The target was plastocyanin from Sulfitobacter.

Target sequence: MPTTFHKAAATFATVTLATSGSAVLAQTHDVMVLDQAFFPAVIYVDAGDTITFTNSSESSRTITAADKSWESEALSQGSSFSYVVDRSSSLVFTSSAGQGDGPYEGTISFDEPPLSE

Starting minibinder sequence: SREAYEALMGYFYPKLKFYLSKRRSLSEEDKAKIRGLIQEIDDLLEKHDFGKPWRIGLKIAKSVFQELLKQ

Folding the sequences together gives this model.
């Protein structure tokens, strides 16, 4: 049962990569908060998964649900914030404006990732 | 698109993380590798008609690598 993705990056998840006769496990999705964008900008999740935002920008940032149902503390560079998604979660979140840039959005999707064209 | 996802999250994400951690300490060797990564992204975008989310992700990665070279 390969847990392998030959360059799997899951370095600090609460849930490790394990799939051998396993039930579906909650996953952790890492998202970089950059100066002008989230990376990735669309996060494909299942309910119960965790999204961990890490501020990799040079400005203090706050990550806020579009419907205001949740909001991080102000995140200094290198700091992280984790949010557990469920079916009622806002599908859009924003980063506060940084120095010299405007606010930007990311999205959460419960759909399957799109196929390559 | 699993290939596109694997390129973003399995290949470019760790490289972004690594070079962002070195943002003020990039060697000339690091910069040469970053230029290579930018070329790989350009090649992928030219040769493939990725769905919009994957194209956006690759363009974000390219933009960050370009900003790192300005140091």
């Amino acid at each position: 049962m390969p847990t392998t993705f030959h360059k799997a990056a899951a370095t600090f998840a609460t849930v490790t990569l394990a799939t051998s006769g396993s039930a579906v496990l909650a996953q952790t999705h890492d998202v970089m908060v950059l100066d002008q964008a989230f990376f990735p900008a669309v996060i494909y999740v299942d309910a119960g998964d965790t999204i961990t935002f890490t501020n990799s920008s040079e400005s203090s940032r706050t990550i806020t649900a579009a419907d205001k149902s949740w909001e991080s503390e102000a995140l200094s560079q290198g700091s992280s914030f984790s949010y557990v998604v469920d079916r009622s979660s806002s599908l859009v979140f924003t980063s506060s404006a940084g120095q010299g840039d405007g606010p930007y959005e990311g999205t959460i999707s419960f759909d399957e990732p799109p196929l390559s064209e | 698109s699993r290939e596109a996802y694997e390129a973003l999250m399995g290949y470019f994400y760790p490289k972004l993380k690594f070079y962002l951690s070195k943002r003020r300490s990039l060697s000339e060797e690091d910069k040469a590798k970053i230029r290579g990564l930018i070329q790989e992204i350009d090649d992928l975008l030219e040769k493939h008609d990725f769905g919009k989310p994957w194209r956006i992700g690759l363009k974000i990665a390219k933009s960050v690598f370009q900003e790192l070279l300005k140091q």

All structures and binding changes described here were predicted by computation, not observed in an experiment.

The first step was M9->K, and the predicted verdict was an equivalent binder. In the binder's first helix, methionine had rested against target P40, and lysine did the same, presumably through the hydrocarbon part of its side chain. The pose shifted: binder R2 and Y5 gained contacts, while binder L8, W54 and A61 lost some packing. These changes may have offset each other. The starting design remained the baseline, the best design so far.

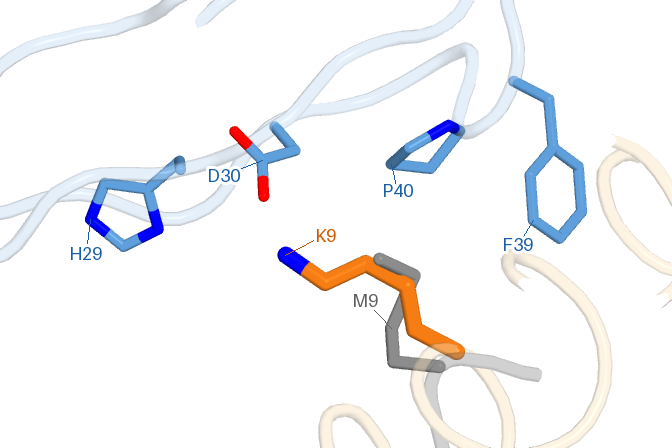
M9->K near target H29, D30, F39 and P40, with the old side chain in gray, the new one in orange and target residues in blue. In every panel, a dashed line is a polar contact in that particular model; the text counts only contacts that most of the models share.

The I60->W variant was predicted to bind the target far worse. Binder I60, in the third helix, had packed against target A37 and F39. With tryptophan there, no reliable complex could be modelled, which suggested that the large indole ring did not fit the space isoleucine occupied. Isoleucine was kept.

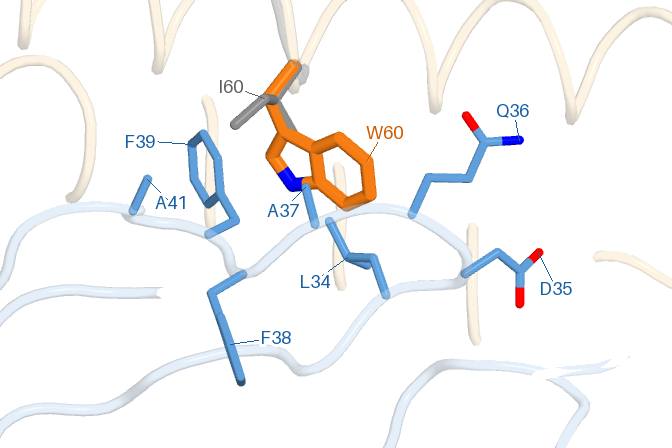
I60->W, laid onto the earlier design's pose, beside target A37, F38 and F39.

With R24->H, computed affinity improved over the baseline. Arginine at this binder loop position had no lasting contact, whereas histidine formed a hydrogen bond to target E58. The pose also moved, bringing binder R2 against target Y44, the V45 backbone and D46, at the cost of some packing by binder L8 and W54. The benefit could have come from the new hydrogen bond, the repositioning or both. H24 was carried forward.

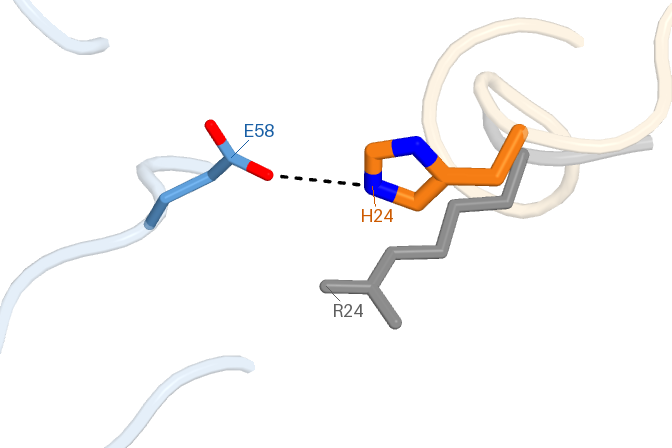
R24->H beside target E58.

Relative to this new baseline, R23->N made an equivalent binder in the prediction. Binder R23, in the same loop, had lain against target E58 and formed a salt bridge with it. The shorter, neutral asparagine offered E58 a hydrogen bond instead, apparently an adequate replacement in this setting. The substitution was not adopted.

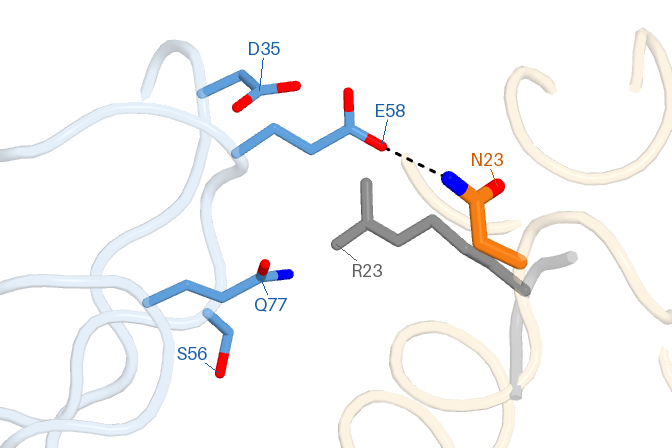
R23->N with target D35, S56, E58 and Q77.

A61->I rendered the binder far weaker in modelled binding. Both alanine and isoleucine at this third-helix position touched target F39, but in the variant binder F12 lost its packing against F39 and binder V64 parted from target L34. The branched side chain probably propped the surfaces apart where a methyl group had let them close. Alanine stayed.

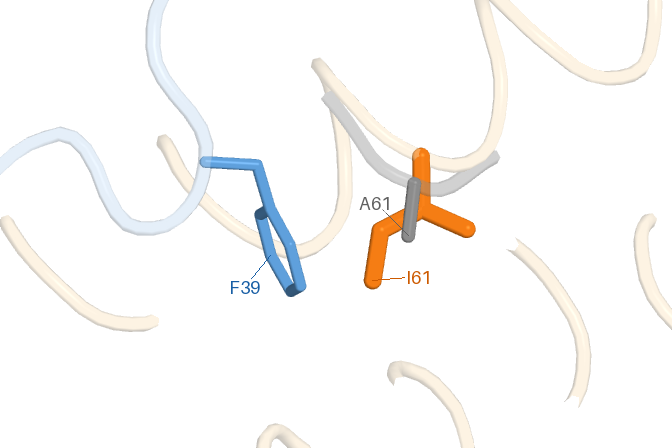
A61->I beside target F39.

For E29->D, the computed verdict was little change in binding. Neither glutamate nor aspartate at this site in the binder's second helix made a persistent contact with the target. Shortening the side chain while keeping its charge seemingly left the interface undisturbed, and the baseline stood.

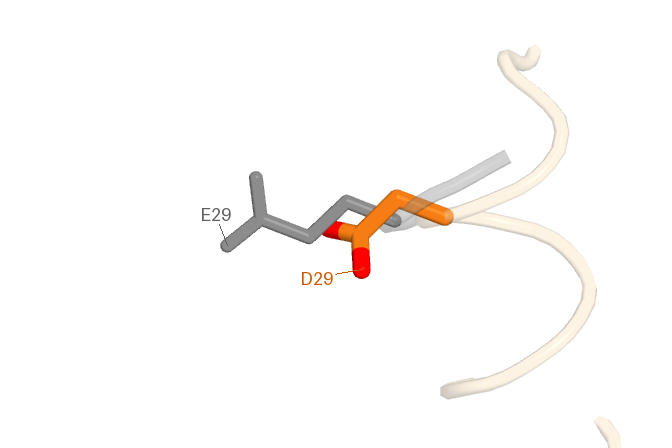
E29->D, with no target residue near enough to be drawn.

The D49->H variant was expected to bind the target better. Aspartate in this binder loop had only grazed target S116 and E117, and histidine lay just as lightly against target L115 and S116, so the contacts did not explain the gain. One possibility was that removing a negative charge eased repulsion from the target's acidic end. H49 joined H24 in the baseline.

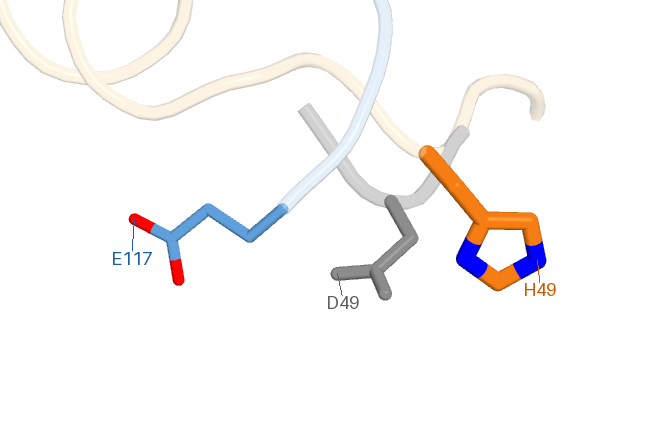
D49->H near target E117.

With K17->W, predicted affinity stayed at about the baseline level. Lysine in the binder's first helix had scarcely reached target M32, while tryptophan spread across target M32, T54 and S56. The broader contact brought no evident benefit, a reminder that added packing need not improve a design. K17 was retained.

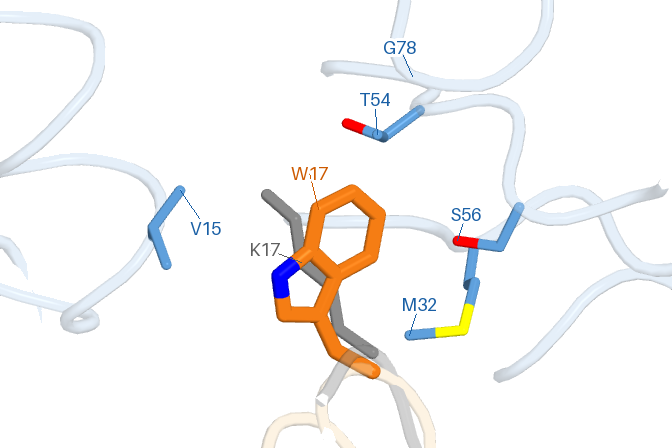
K17->W with nearby target residues, including M32, T54 and S56.

Relative to the baseline that now carried H49, R23->N made a far poorer binder in the prediction. Here binder R23 had formed salt bridges with target D35 and E58, packed against E58 and hydrogen-bonded to the target S56 backbone. Asparagine held no stable contact, and the salt bridge from binder R2 to target E112 also disappeared. The same substitution had been tolerated earlier, probably because arginine was then doing less and asparagine could still reach E58. R23 was kept.

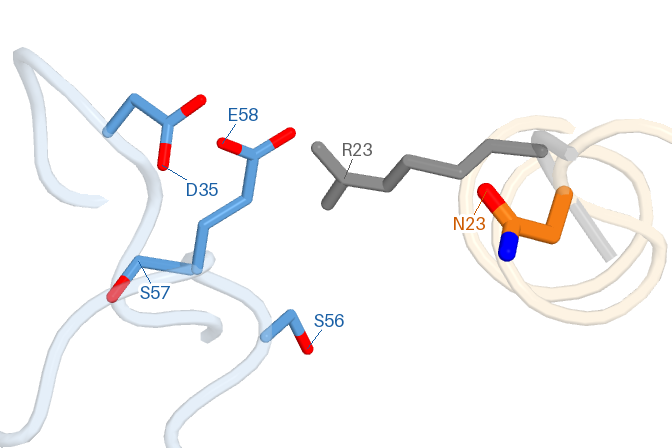
R23->N with target D35, S56, S57 and E58.

Y11->K left the binder neither more nor less potent in modelled binding. Although this position lay in the binder's first helix, which supplied much of the interface, neither tyrosine nor lysine engaged the target consistently. That likely explained why exchanging an aromatic ring for a charge mattered so little. The baseline was unchanged.

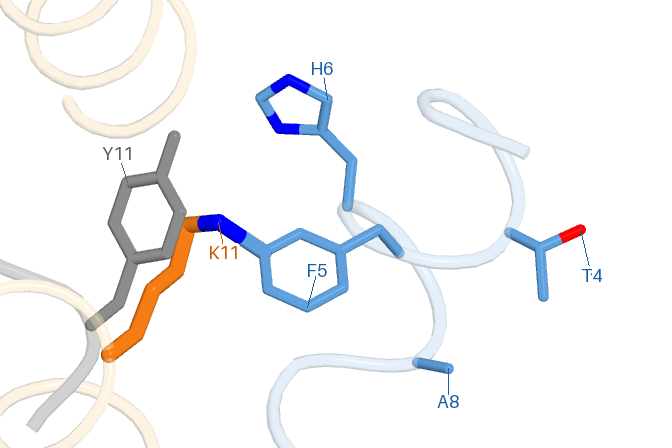
Y11->K with target T4, F5, H6 and A8.

The next step was R55->Y, and the predicted verdict was a comparable binder. Arginine in the binder's third helix had only brushed target E117, and tyrosine found no regular partner. So marginal a contact appeared to be dispensable in this design, but nothing was gained, and R55 remained.

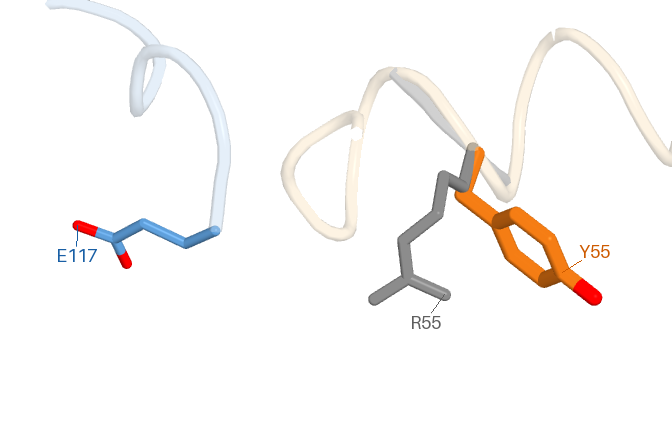
R55->Y near target E117.

The S1->Y variant was predicted to bind the target far worse. Serine at the binder's amino terminus had made only faint contact with target E112 and P113. Tyrosine settled against target P113 and L115, and the pose shifted. Binder L8 and W54 regained some packing, but binder R2 lost its contact with target Y44, its salt bridge to D46 and its hydrogen bond to the D111 backbone. Accommodating the ring seemed to have displaced a more valuable neighbor, and the substitution was dropped.

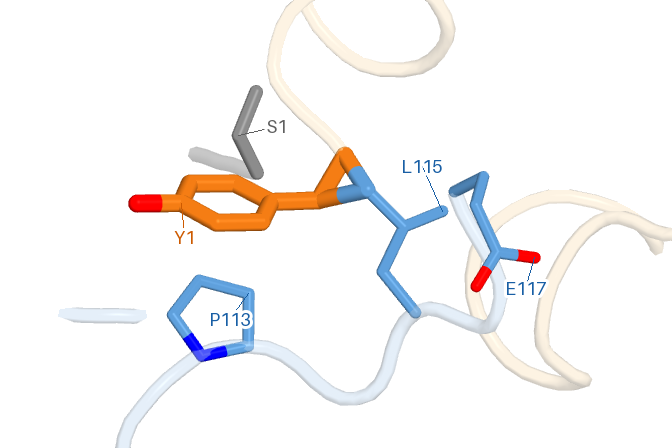
S1->Y, with the old binder laid onto the new pose, near target P113, L115 and E117.

With G10->I, computed affinity fell below the baseline. Neither residue at this position in the binder's first helix held a contact with the target, so the effect was presumably indirect. Binder R2 again lost its interactions with target Y44, D46 and D111, while binder L8 and W54 gained packing. As in the preceding step, that exchange looked unfavorable. Glycine was retained.

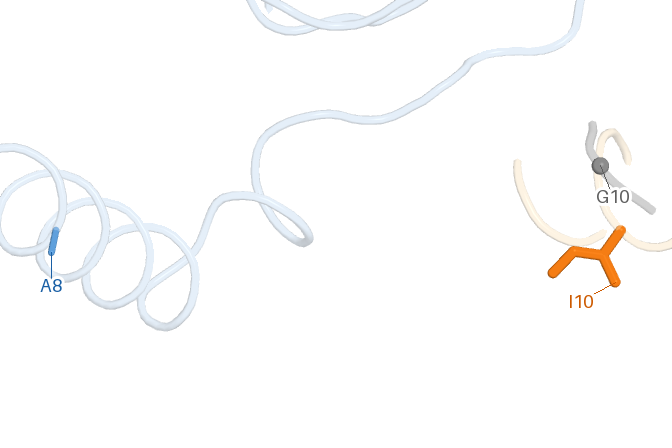
G10->I near target A8.

Relative to the baseline, G57->F was predicted to make a poorer binder. Glycine in the binder's third helix had sat just within reach of target F39, and phenylalanine pressed against both F39 and P40. Binder S1 and R2 gained hydrogen bonds to the target backbone, but R2 gave up its packing against target Y44 and its links to D46 and D111. Bulk here may have altered how the binder sat on the target, and G57 stayed.

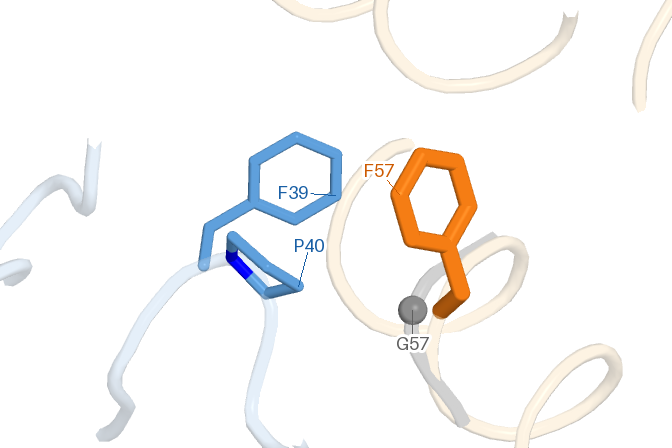
G57->F beside target F39 and P40.

A61->Y rendered the binder far less potent in predicted binding. The methyl group of binder A61 had fitted against target F39, but the tyrosine variant gave no trustworthy arrangement of the two proteins. Together with the isoleucine result, this implied too little room for a large side chain, whether aliphatic or aromatic. Alanine was kept.

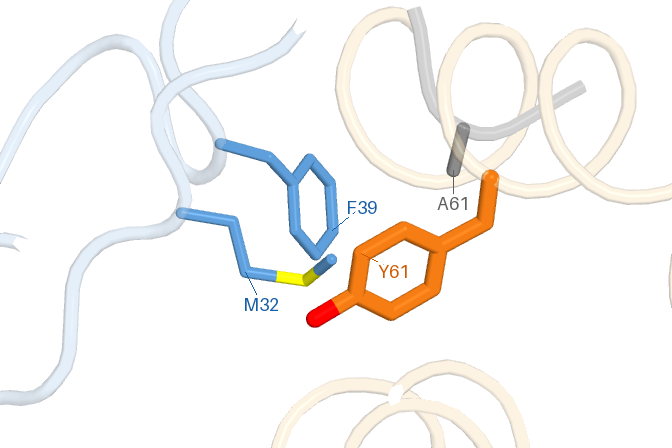
A61->Y with target M32 and F39.

For L20->E, the computed verdict was an impaired binder. Leucine in the binder's first helix had lightly touched target M32, L34 and S56. Glutamate kept only glancing contact with L34 and S56, and binder R23 no longer packed against target E58. A carboxylate was probably ill suited to a partly nonpolar site close to the target's own acidic residues. The baseline kept L20.

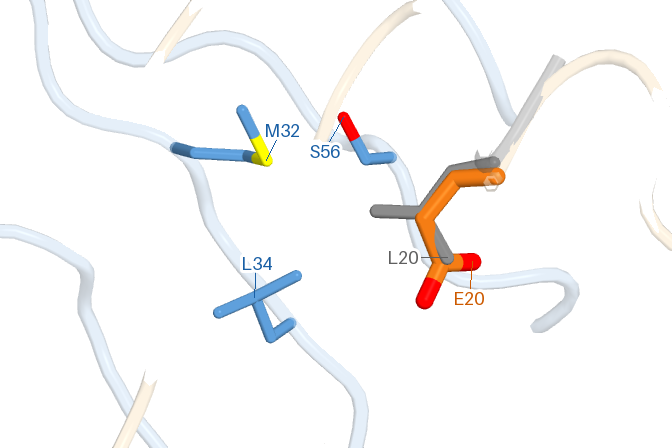
L20->E with target M32, L34 and S56.

The I60->W variant, now made in the design carrying H24 and H49, was again expected to bind far worse. As before, binder I60 had lain against target A37 and F39, and tryptophan left the binder without a dependable placement. The same result in both backgrounds supported a local limit on size, and I60 remained.

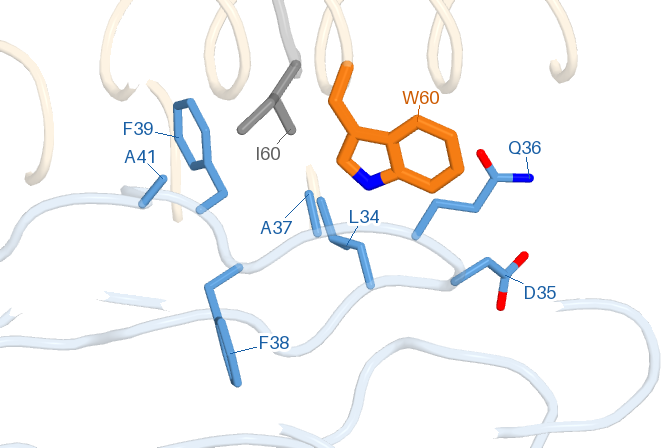
I60->W among nearby target residues, including L34, A37 and F39.

With G57->T, modelled affinity was diminished versus the baseline. Where glycine had hardly met target F39, threonine packed against F39 and P40 and hydrogen-bonded to the target A41 backbone. However, binder I60 lost contact with F39, and binder E6 lost its hydrogen bond to target H29. Like phenylalanine, threonine added local contacts while disturbing others, suggesting that the absence of a side chain was useful here. Glycine stayed.

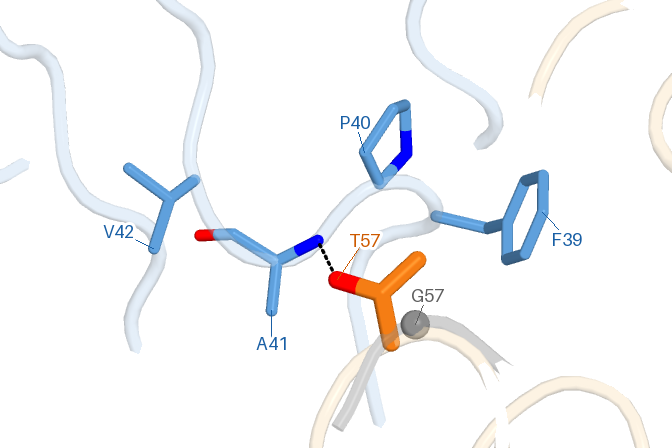
G57->T with target F39, P40, A41 and V42.

Relative to the baseline, W54->I made a better binder in the prediction. Tryptophan, early in the binder's third helix, had hydrogen-bonded to the backbone of target P114, whereas isoleucine packed against target L115. Hydrogen bonds from binder R2 to the target D111 backbone and from binder E6 to target H29 were lost. The pairing of aliphatic side chains may have outweighed those losses, although the contacts alone did not settle the cause. I54 was carried forward.

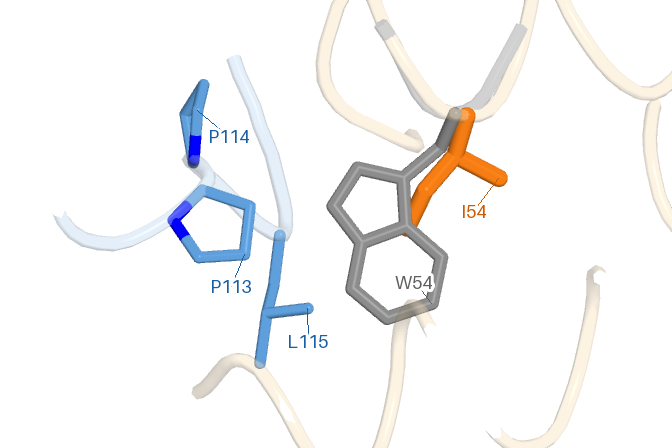
W54->I beside target P113, P114 and L115.

The best design overall was R24->H + D49->H + W54->I. It was predicted to bind far better than the starting design, and its interface was modelled with confidence.

Final sequence: SREAYEALMGYFYPKLKFYLSKRHSLSEEDKAKIRGLIQEIDDLLEKHHFGKPIRIGLKIAKSVFQELLKQ

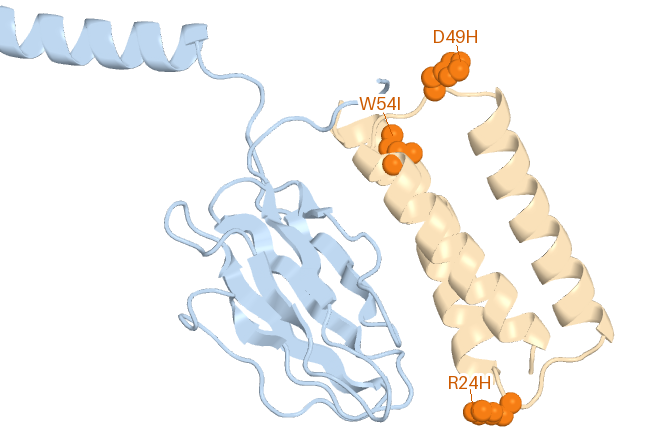
The whole final complex, with the target in pale blue, the binder in pale orange and the side chains that differ from the start as orange spheres.

The predictions favored a close, largely nonpolar fit around target F39. In the final complex, binder M9, F12, Y13, L16, I60 and A61 surrounded that residue, with Y13 and L16 also covering target M32 and binder V64 meeting target L34. Size appeared critical along the binder's third helix, where glycine at 57, alanine at 61 and isoleucine at 60 outperformed every larger replacement tried.

On either side of this patch, the predictions favored arginines facing the target's acidic groups. Binder R23 paired with target D35 and E58, supported by a hydrogen bond from binder H24. Binder R2 paired with target D46 and, along with binder Y5 and P53, packed against target Y44. Near the target's carboxyl terminus, the preferred binder residues were an aliphatic isoleucine at 54 and histidine rather than aspartate at 49. There the backbones of binder H49 and G51 hydrogen-bonded to those of target E117 and L115, and binder R55 formed a salt bridge with E117.

The predictions disfavored crowding target F39, placing an acidic residue at binder position 20, and shortening R23 once it was fully engaged. They also disfavored bulk at binder positions 1 and 10, which coincided with R2 losing its hold on target Y44 and D46. New contacts at a substituted residue were a poor guide on their own and had to be weighed against what the rest of the interface gave up.